The target is Chitinase-3-like protein 2 from Morella rubra.

Target sequence: MEKGVNQKKKIVLGLPLFGNAWSLANAKNNGMFAPAKGAPSSYPTGVISYEQITKFLAKIDTTQKFDPDTETHYCYNSTTWISYDDRKSITKKIEHARDLELLGYFVWHVGNDHNWILSKTAADEWGEKRLGAEAYDIVVSSDVEAFVSR

Starting minibinder sequence: GTKIILVPQKGDRFLLDVDDDDNITIKDLDKPHSSKEELRKSFRKAFGGNDVIIHFEDDNGKLKAHTISP

Modelled complex:
Amino acid sequence: MEKGVNQKKKIVLGLPLFGNAWSLANAKNNGMFAPAKGAPSSYPTGVISYEQITKFLAKIDTTQKFDPDTETHYCYNSTTWISYDDRKSITKKIEHARDLELLGYFVWHVGNDHNWILSKTAADEWGEKRLGAEAYDIVVSSDVEAFVSR
Amino acid sequence: GTKIILVPQKGDRFLLDVDDDDNITIKDLDKPHSSKEELRKSFRKAFGGNDVIIHFEDDNGKLKAHTISP
Repeated sequence: MEKGVNQKKKIVLGLPLFGNAWSLANAKNNGMFAPAKGAPSSYPTGVISYEQITKFLAKIDTTQKFDPDTETHYCYNSTTWISYDDRKSITKKIEHARDLELLGYFVWHVGNDHNWILSKTAADEWGEKRLGAEAYDIVVSSDVEAFVSR
Repeated sequence: GTKIILVPQKGDRFLLDVDDDDNITIKDLDKPHSSKEELRKSFRKAFGGNDVIIHFEDDNGKLKAHTISP
């Protein structure tokens, strides 16, 4: 760690509300770094919302894993493999951000969450006590007008 | 566009909307009727006048980086 103190004070932590989907080269080789052949046909961009991940996790024969080295969840069913964050990994990442005294955090894409569970987990762990449900209703229904920035 | 909730260590929360042309609009979630001038003041207060750099992945898996200067 070289002179990173200024970087810590200028950084906001990004917390994605989506995962990354891959088509495994071999369904029997399904670890965190298993060879893959690109995105699966069901998710051709390789991006899958957390809302859709909850549906994937509910399928019969889906295996769920947590990788302690990367602090990232993954799951798979046949050749479809998905890495993602959930309440556990979000909690750990927010704890790190607070310990490092980062400027803040952000979540995106807002519509990708499932019942606001990841957004609320991050806010709760961050110490944000404003009424979450009402604020989230405003986000969904709001017209956005603001200055443009680059 | 991509809707982002940005939460500082202290101060107001913000909604960012990044469109397909990389234009960013910002709204103060704790003062939703604020003027542009009030919004800018709230943003500076929340982030200490620092530029805020967001790195994110869009719906197509493309990495983007934007700097917000209050």

All structures and effects described here are computed, and none rests on a binding measurement.

## Variant 1: I5W

As long as I5W is included, the binder is predicted to underperform the current lead, here the starting design. Binder Ile5, in the first strand, pairs through its backbone with target Val107 and rests against Val110, Tyr136 and Val139. With tryptophan the binder cannot be placed reliably, perhaps because the indole is too large for this hydrophobic site.

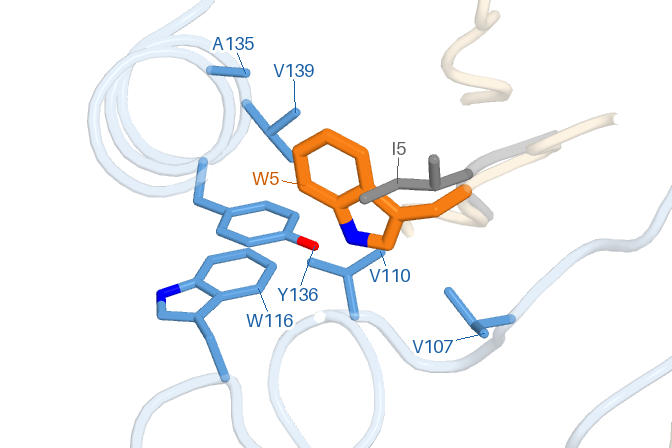
I5W, overlaid on the earlier pose, near target Val107, Val110, Tyr136 and Val139, with the old side chain gray, the new one orange and target residues blue. These views use one predicted model apiece and draw its polar contacts as dashes; only those that persist from model to model count as bonds in the text.

## Variant 2: E57G + I68Y

E57G + I68Y is predicted to be highly unfavorable for binding. Binder Glu57, in the fourth strand, touches target Phe18 and hydrogen-bonds to Asn20 and, through its backbone, to Trp108. Binder Ile68, in the fifth strand, lies against target Ser149. The variant's pose is uncertain. Glycine removes a side chain and tyrosine adds bulk, and either could be responsible.

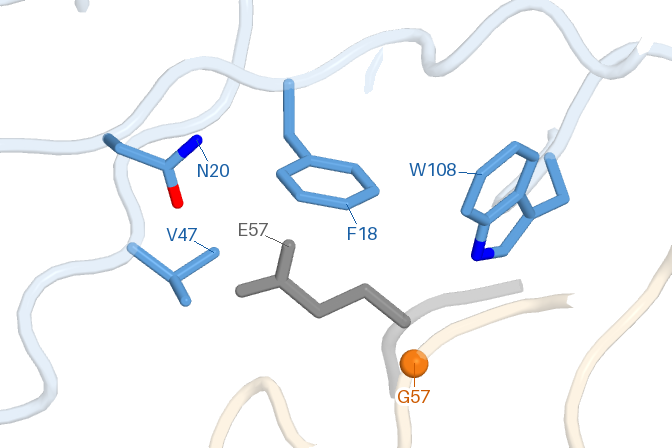
E57G with target Phe18, Asn20, Val47 and Trp108.

## Variant 3: Q9E

For the Q9E variant, the modelled interface with the target binds worse. Binder Gln9, in the loop after the first strand, shares a backbone hydrogen bond with target Leu103 and leans on Trp126. Glutamate yields no dependable pose. Since the two side chains are similar in shape, the added charge or the loss of the amide donor is the likely problem.

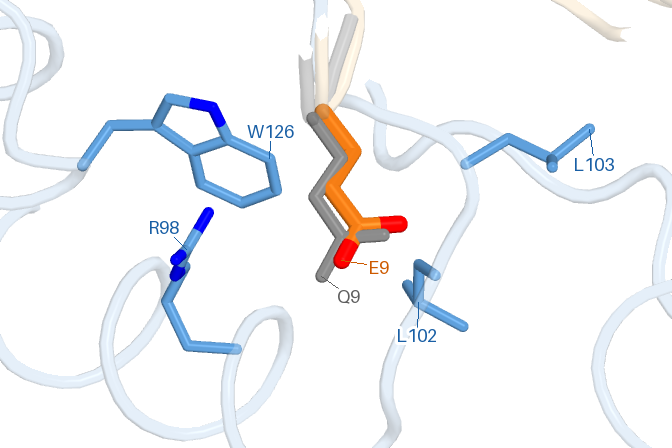
Q9E with target Arg98, Leu102, Leu103 and Trp126.

## Variant 4: I68S

Swap in I68S and the design ends up a weaker predicted binder, with an unresolved binding mode. Serine offers little of the surface that binder Ile68 presents to target Ser149, and it may also support the fifth strand less well. Tyrosine was in a losing variant too, so extra size is no evident remedy.

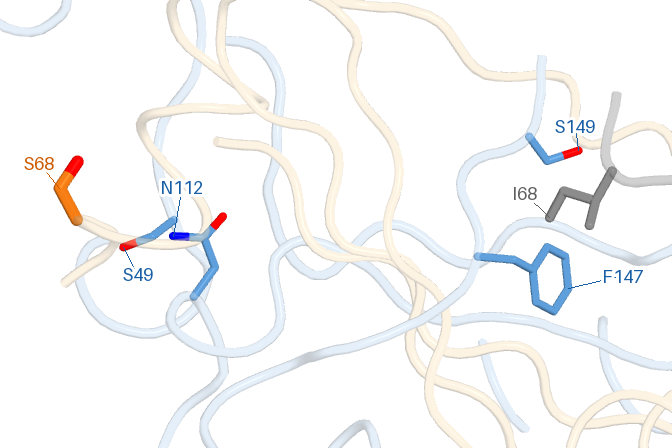
I68S, overlaid on the earlier pose, near target Ser49, Asn112, Phe147 and Ser149.

## Variant 5: T2Y

With T2Y, predicted binding deteriorates sharply versus the current lead. Binder Thr2, at the start of the first strand, sits against target Trp108 and His109 and hydrogen-bonds to the histidine. The tyrosine variant has no trustworthy placement. Its long aromatic side chain probably cannot fit where the compact threonine does.

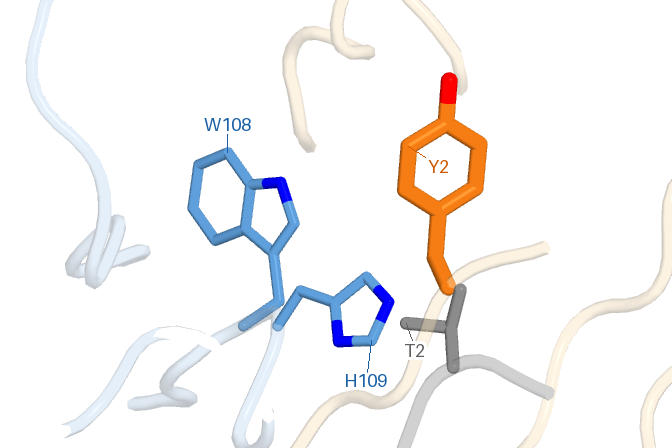
T2Y with target Trp108 and His109.

## Variant 6: I4R

As long as I4R is included, the binder is expected to fall far short of the current lead. Binder Ile4, in the first strand, nestles against the rings of target Phe106 and Trp108. Arginine leaves the complex poorly defined, plausibly because a long, charged side chain is a poor substitute for a branched hydrocarbon on this nonpolar surface.

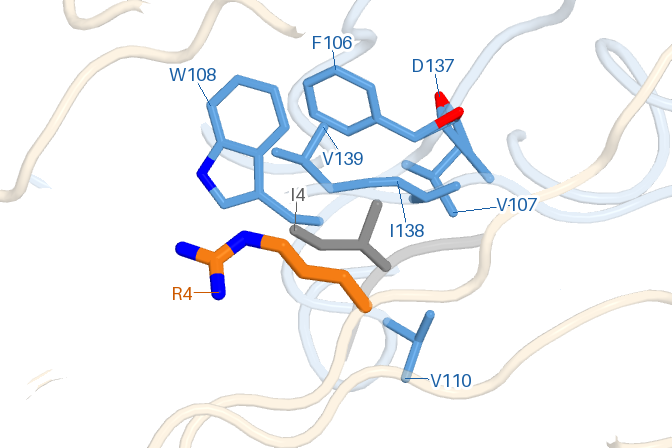
I4R with target Phe106, Val107, Trp108 and Val110.

## Variant 7: P32D

P32D is predicted to be favorable for binding and is carried forward in the current lead. Neither proline nor aspartate at this binder loop position makes lasting contact with the target. Elsewhere, binder Gln9 gains a hydrogen bond to the backbone of target Glu101, while binder Thr2 loses its bond to target His109. The benefit appears indirect, possibly through a change in loop shape.

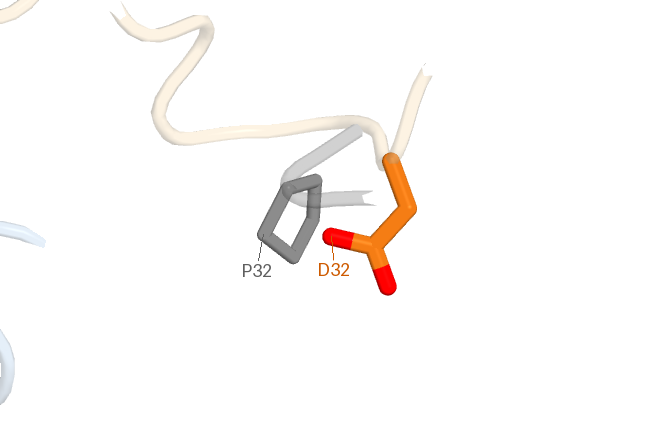
P32D, with the old binder overlaid on the new pose and no target residue close enough to draw.

## Variant 8: N50E + D59E

For the N50E + D59E variant, the computed interface binds much worse. Both binder positions lie in loops: Asn50 only grazes target Lys9, Lys10 and Leu103, and Asp59 hydrogen-bonds to target His109. The variant settles into no clear pose. One edit adds a charge and the other extends an existing one, but this pair alone cannot show which matters.

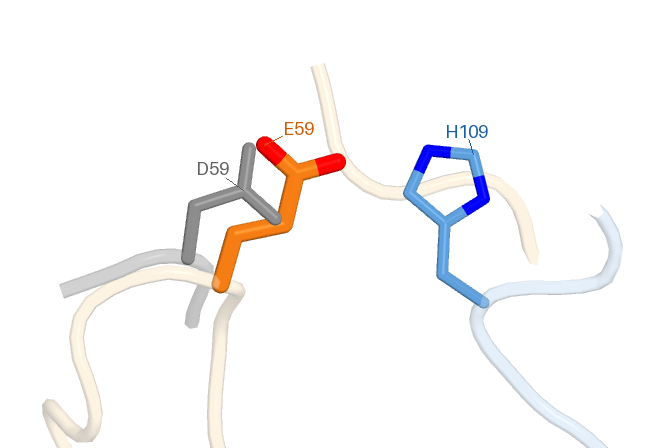
D59E with target His109.

## Variant 9: G48K

Swap in G48K and the design ends up a weaker binder in the prediction. Binder position 48, in a loop, has no persistent target contact with either residue, yet the pose shifts. Binder Gln9 loses its bond to target Glu101, and binder Arg13 and Thr25 part from target Glu128 and Ala146, respectively. Glycine may allow a loop conformation that lysine resists.

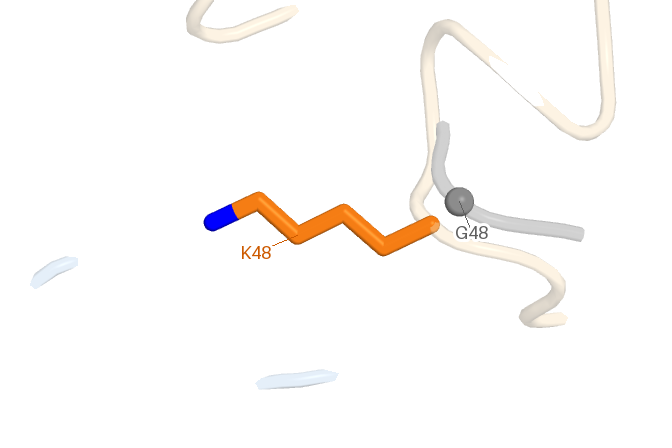
G48K, with no target residue close enough to draw.

## Variant 10: L6I

With L6I, computed binding drops steeply versus the current lead. Leucine and isoleucine at this first-strand position both contact target Val12 and Phe106, so the local contacts do not explain the result. Farther away, the bond from binder Gln9 to target Glu101 disappears, as does the contact between binder Asp30 and target Arg130. Branching nearer the backbone may alter how the strand sits.

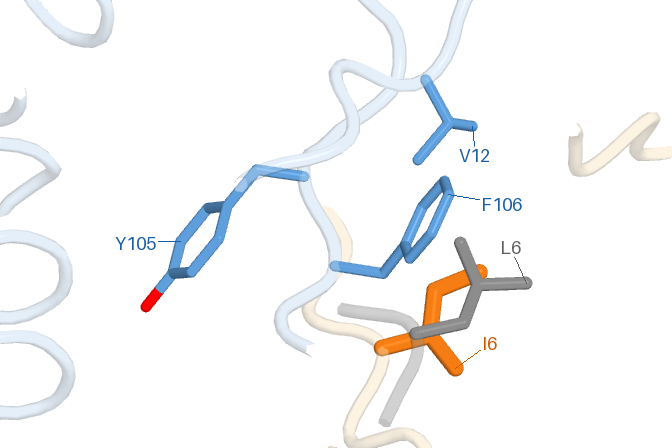
L6I with target Val12, Tyr105 and Phe106.

## Variant 11: D22S + E57D

As long as D22S + E57D is included, the binder is predicted to trail the current lead by a wide margin. Binder Asp22, in the third strand, has no regular target partner. Binder Glu57 reaches target Phe18 and Asn20, and its backbone bonds to Trp108 and His109. The variant's placement is unreliable. Aspartate may be too short to preserve that reach, although D22S could also contribute.

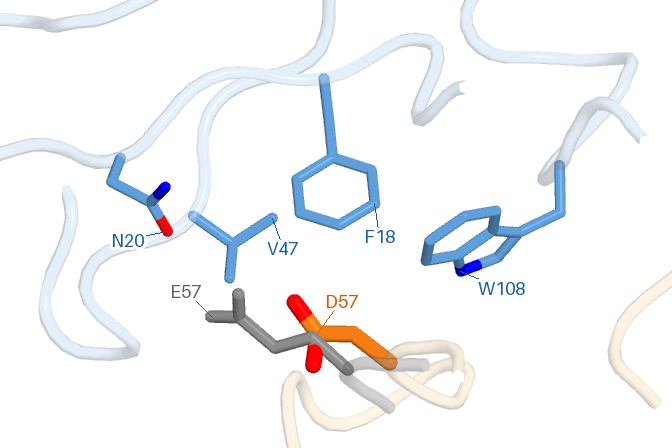
E57D with target Phe18, Asn20, Val47 and Trp108.

## Variant 12: I5Y + Q9M

I5Y + Q9M is expected to be strongly unfavorable for binding. In the current lead, binder Ile5 pairs with target Val107 and touches Val110, while binder Gln9 hydrogen-bonds to the backbone of target Glu101, Leu102 and Leu103 and contacts Trp126. No convincing pose emerges. Tyrosine may crowd the site, as suspected for tryptophan, and methionine, like glutamate, lacks the amide donor. Their effects cannot be separated.

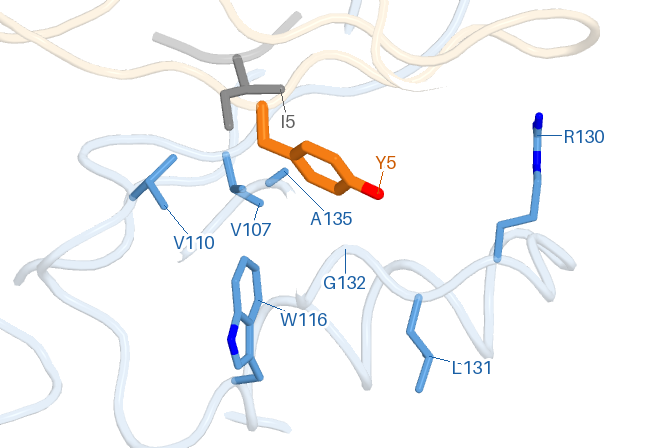
I5Y with target Val107, Val110, Trp116 and Leu131.

## Variant 13: K36L + G61E

For the K36L + G61E variant, the predicted interface binds far worse. Binder Lys36, in the helix, makes no sustained target contact, and binder Gly61, in the fifth strand, just brushes target Thr45 and Val47. The new pose is indeterminate. Glutamate could crowd the target or strain the binder's backbone, but the sparse contacts implicate neither edit clearly.

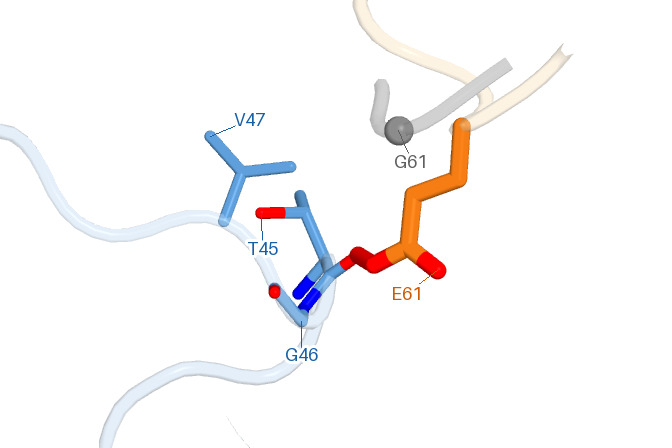
G61E with target Thr45, Gly46 and Val47.

## Variant 14: R40L

Swap in R40L and the design ends up a much weaker predicted binder, with no well-defined pose. Binder Arg40 lies in the helix and does not consistently touch the target in the current lead. Trading a charged side chain for a hydrophobic one might disturb the helix's surroundings, but the contacts offer no explanation.

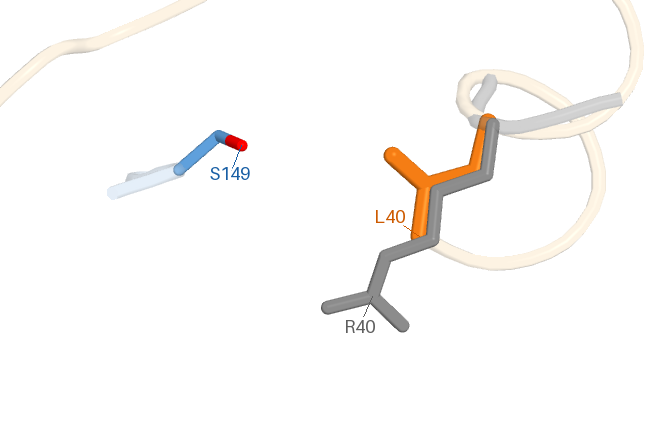
R40L, overlaid on the earlier pose, near target Ser149.

## Variant 15: E57K + D59E

With E57K + D59E, predicted binding improves over the current lead, and both edits are carried forward. Binder Lys57 keeps the contact with target Phe18 and the hydrogen bonds to Asn20 and Trp108, though not the backbone bond to His109. Binder Glu59 rests against target His109 instead of hydrogen-bonding to it. Binder Asn50 now settles against target Leu103, and binder Gln9 loses its bond to target Glu101.

Position 57 thus accepts either charge, suggesting that reach matters more. Neither edit can be credited alone, and D59E also appeared in a losing pair, so its effect depends on context or was outweighed in one of the two variants.

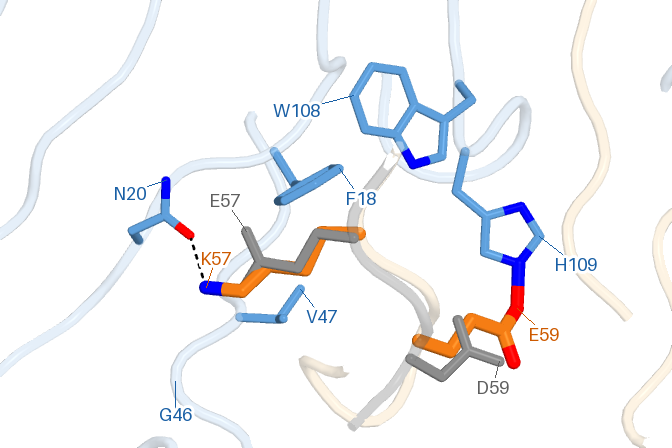
E57K + D59E with target Phe18, Asn20, Trp108 and His109.

## Variant 16: I26M + K57R

As long as I26M + K57R is included, the binder is modelled to perform far below the current lead. In the binder's third strand, Ile26 barely reaches target Phe147, and methionine only skims Ala146 and Phe147. Binder Arg57 makes backbone bonds to target Trp108 and His109 but gives up lysine's contacts with Phe18 and Asn20. The broad guanidinium group may fit poorly, although I26M is not excluded as a cause.

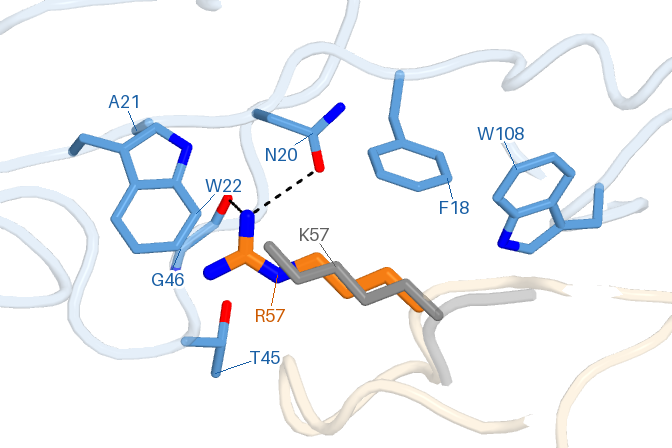
K57R with target Phe18, Asn20, Trp22 and Trp108.

## Variant 17: I4T

I4T is computed to be very unfavorable for binding and leaves the pose in doubt. Threonine keeps the branching of binder Ile4 but presents a smaller, more polar side chain to target Phe106 and Trp108. Together with the arginine result, this suggests that the aromatic patch needs a hydrophobic partner.

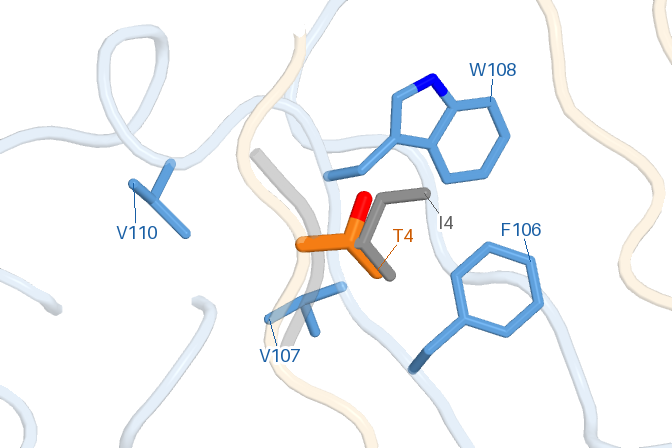
I4T with target Phe106, Val107, Trp108 and Val110.

## Variant 18: P8G

For the P8G variant, the modelled interface binds better, and the edit is kept. At the end of the binder's first strand, glycine retains proline's backbone hydrogen bond to target Trp126. Binder Gln9 gains backbone bonds to target Arg98 and Trp126, and binder Lys10 pairs with the backbone of target Lys129. Some nonpolar contacts are lost: binder Thr2, Leu6 and Gln9 no longer rest on target Trp108, Val12 and Trp126, respectively. Removing the proline ring plausibly frees the adjoining loop to form the new bonds.

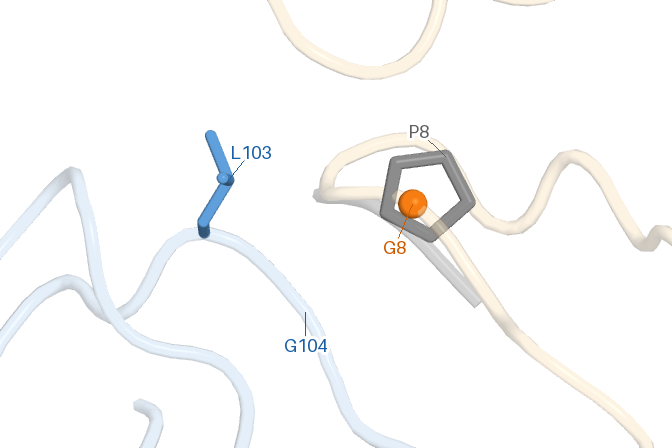
P8G with target Leu103 and Gly104.

## Final design and interface preferences

The best design overall carries P8G + P32D + E57K + D59E. It is predicted to bind far better than the starting design, with a confidently modelled interface.

Final sequence: GTKIILVGQKGDRFLLDVDDDDNITIKDLDKDHSSKEELRKSFRKAFGGNDVIIHFKDENGKLKAHTISP

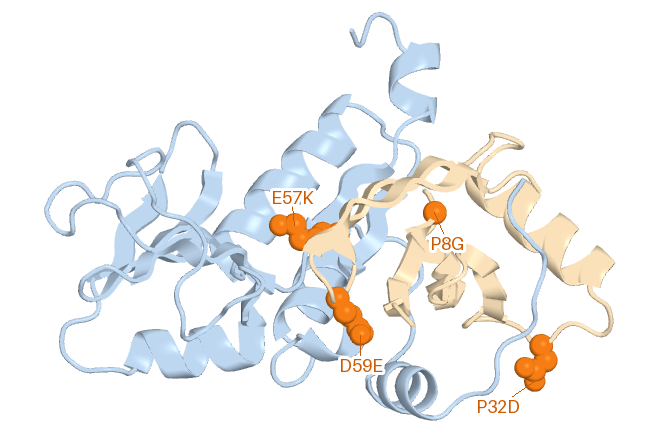
The final complex, with the target pale blue, the binder pale orange and side chains that differ from the start as orange spheres.

The predictions favor a binder whose first strand pairs, through Lys3, Ile5 and Val7, with the backbone of target Val110, Val107 and Tyr105. Along that strand they favor a compact threonine at position 2, isoleucine at 4 against target Phe106 and Trp108, isoleucine at 5 against target Val110, Tyr136 and Val139, and leucine at 6. Glycine at binder position 8 and glutamine at 9 suit the hydrogen-bonding site around target Leu102, Leu103 and Trp126.

At binder position 57, a long, slender side chain reaching target Phe18 and Asn20 appears preferred, with lysine favored in combination with Glu59 beside target His109. Further nonpolar contacts, untested by single edits, come from binder Ile54 and Phe56 on target Phe106, Leu15 and Leu29 on target Val139, and Leu39 and Phe43 on target Phe147.

The predictions disfavor large aromatics at binder positions 2 and 5, polar or charged residues at 4, isoleucine at 6, glutamate at 9 and serine at 68. They also favor Asp32 and the retention of Arg40 and Gly48, none of which had steady target contact when edited, so such positions should not be assumed free to vary.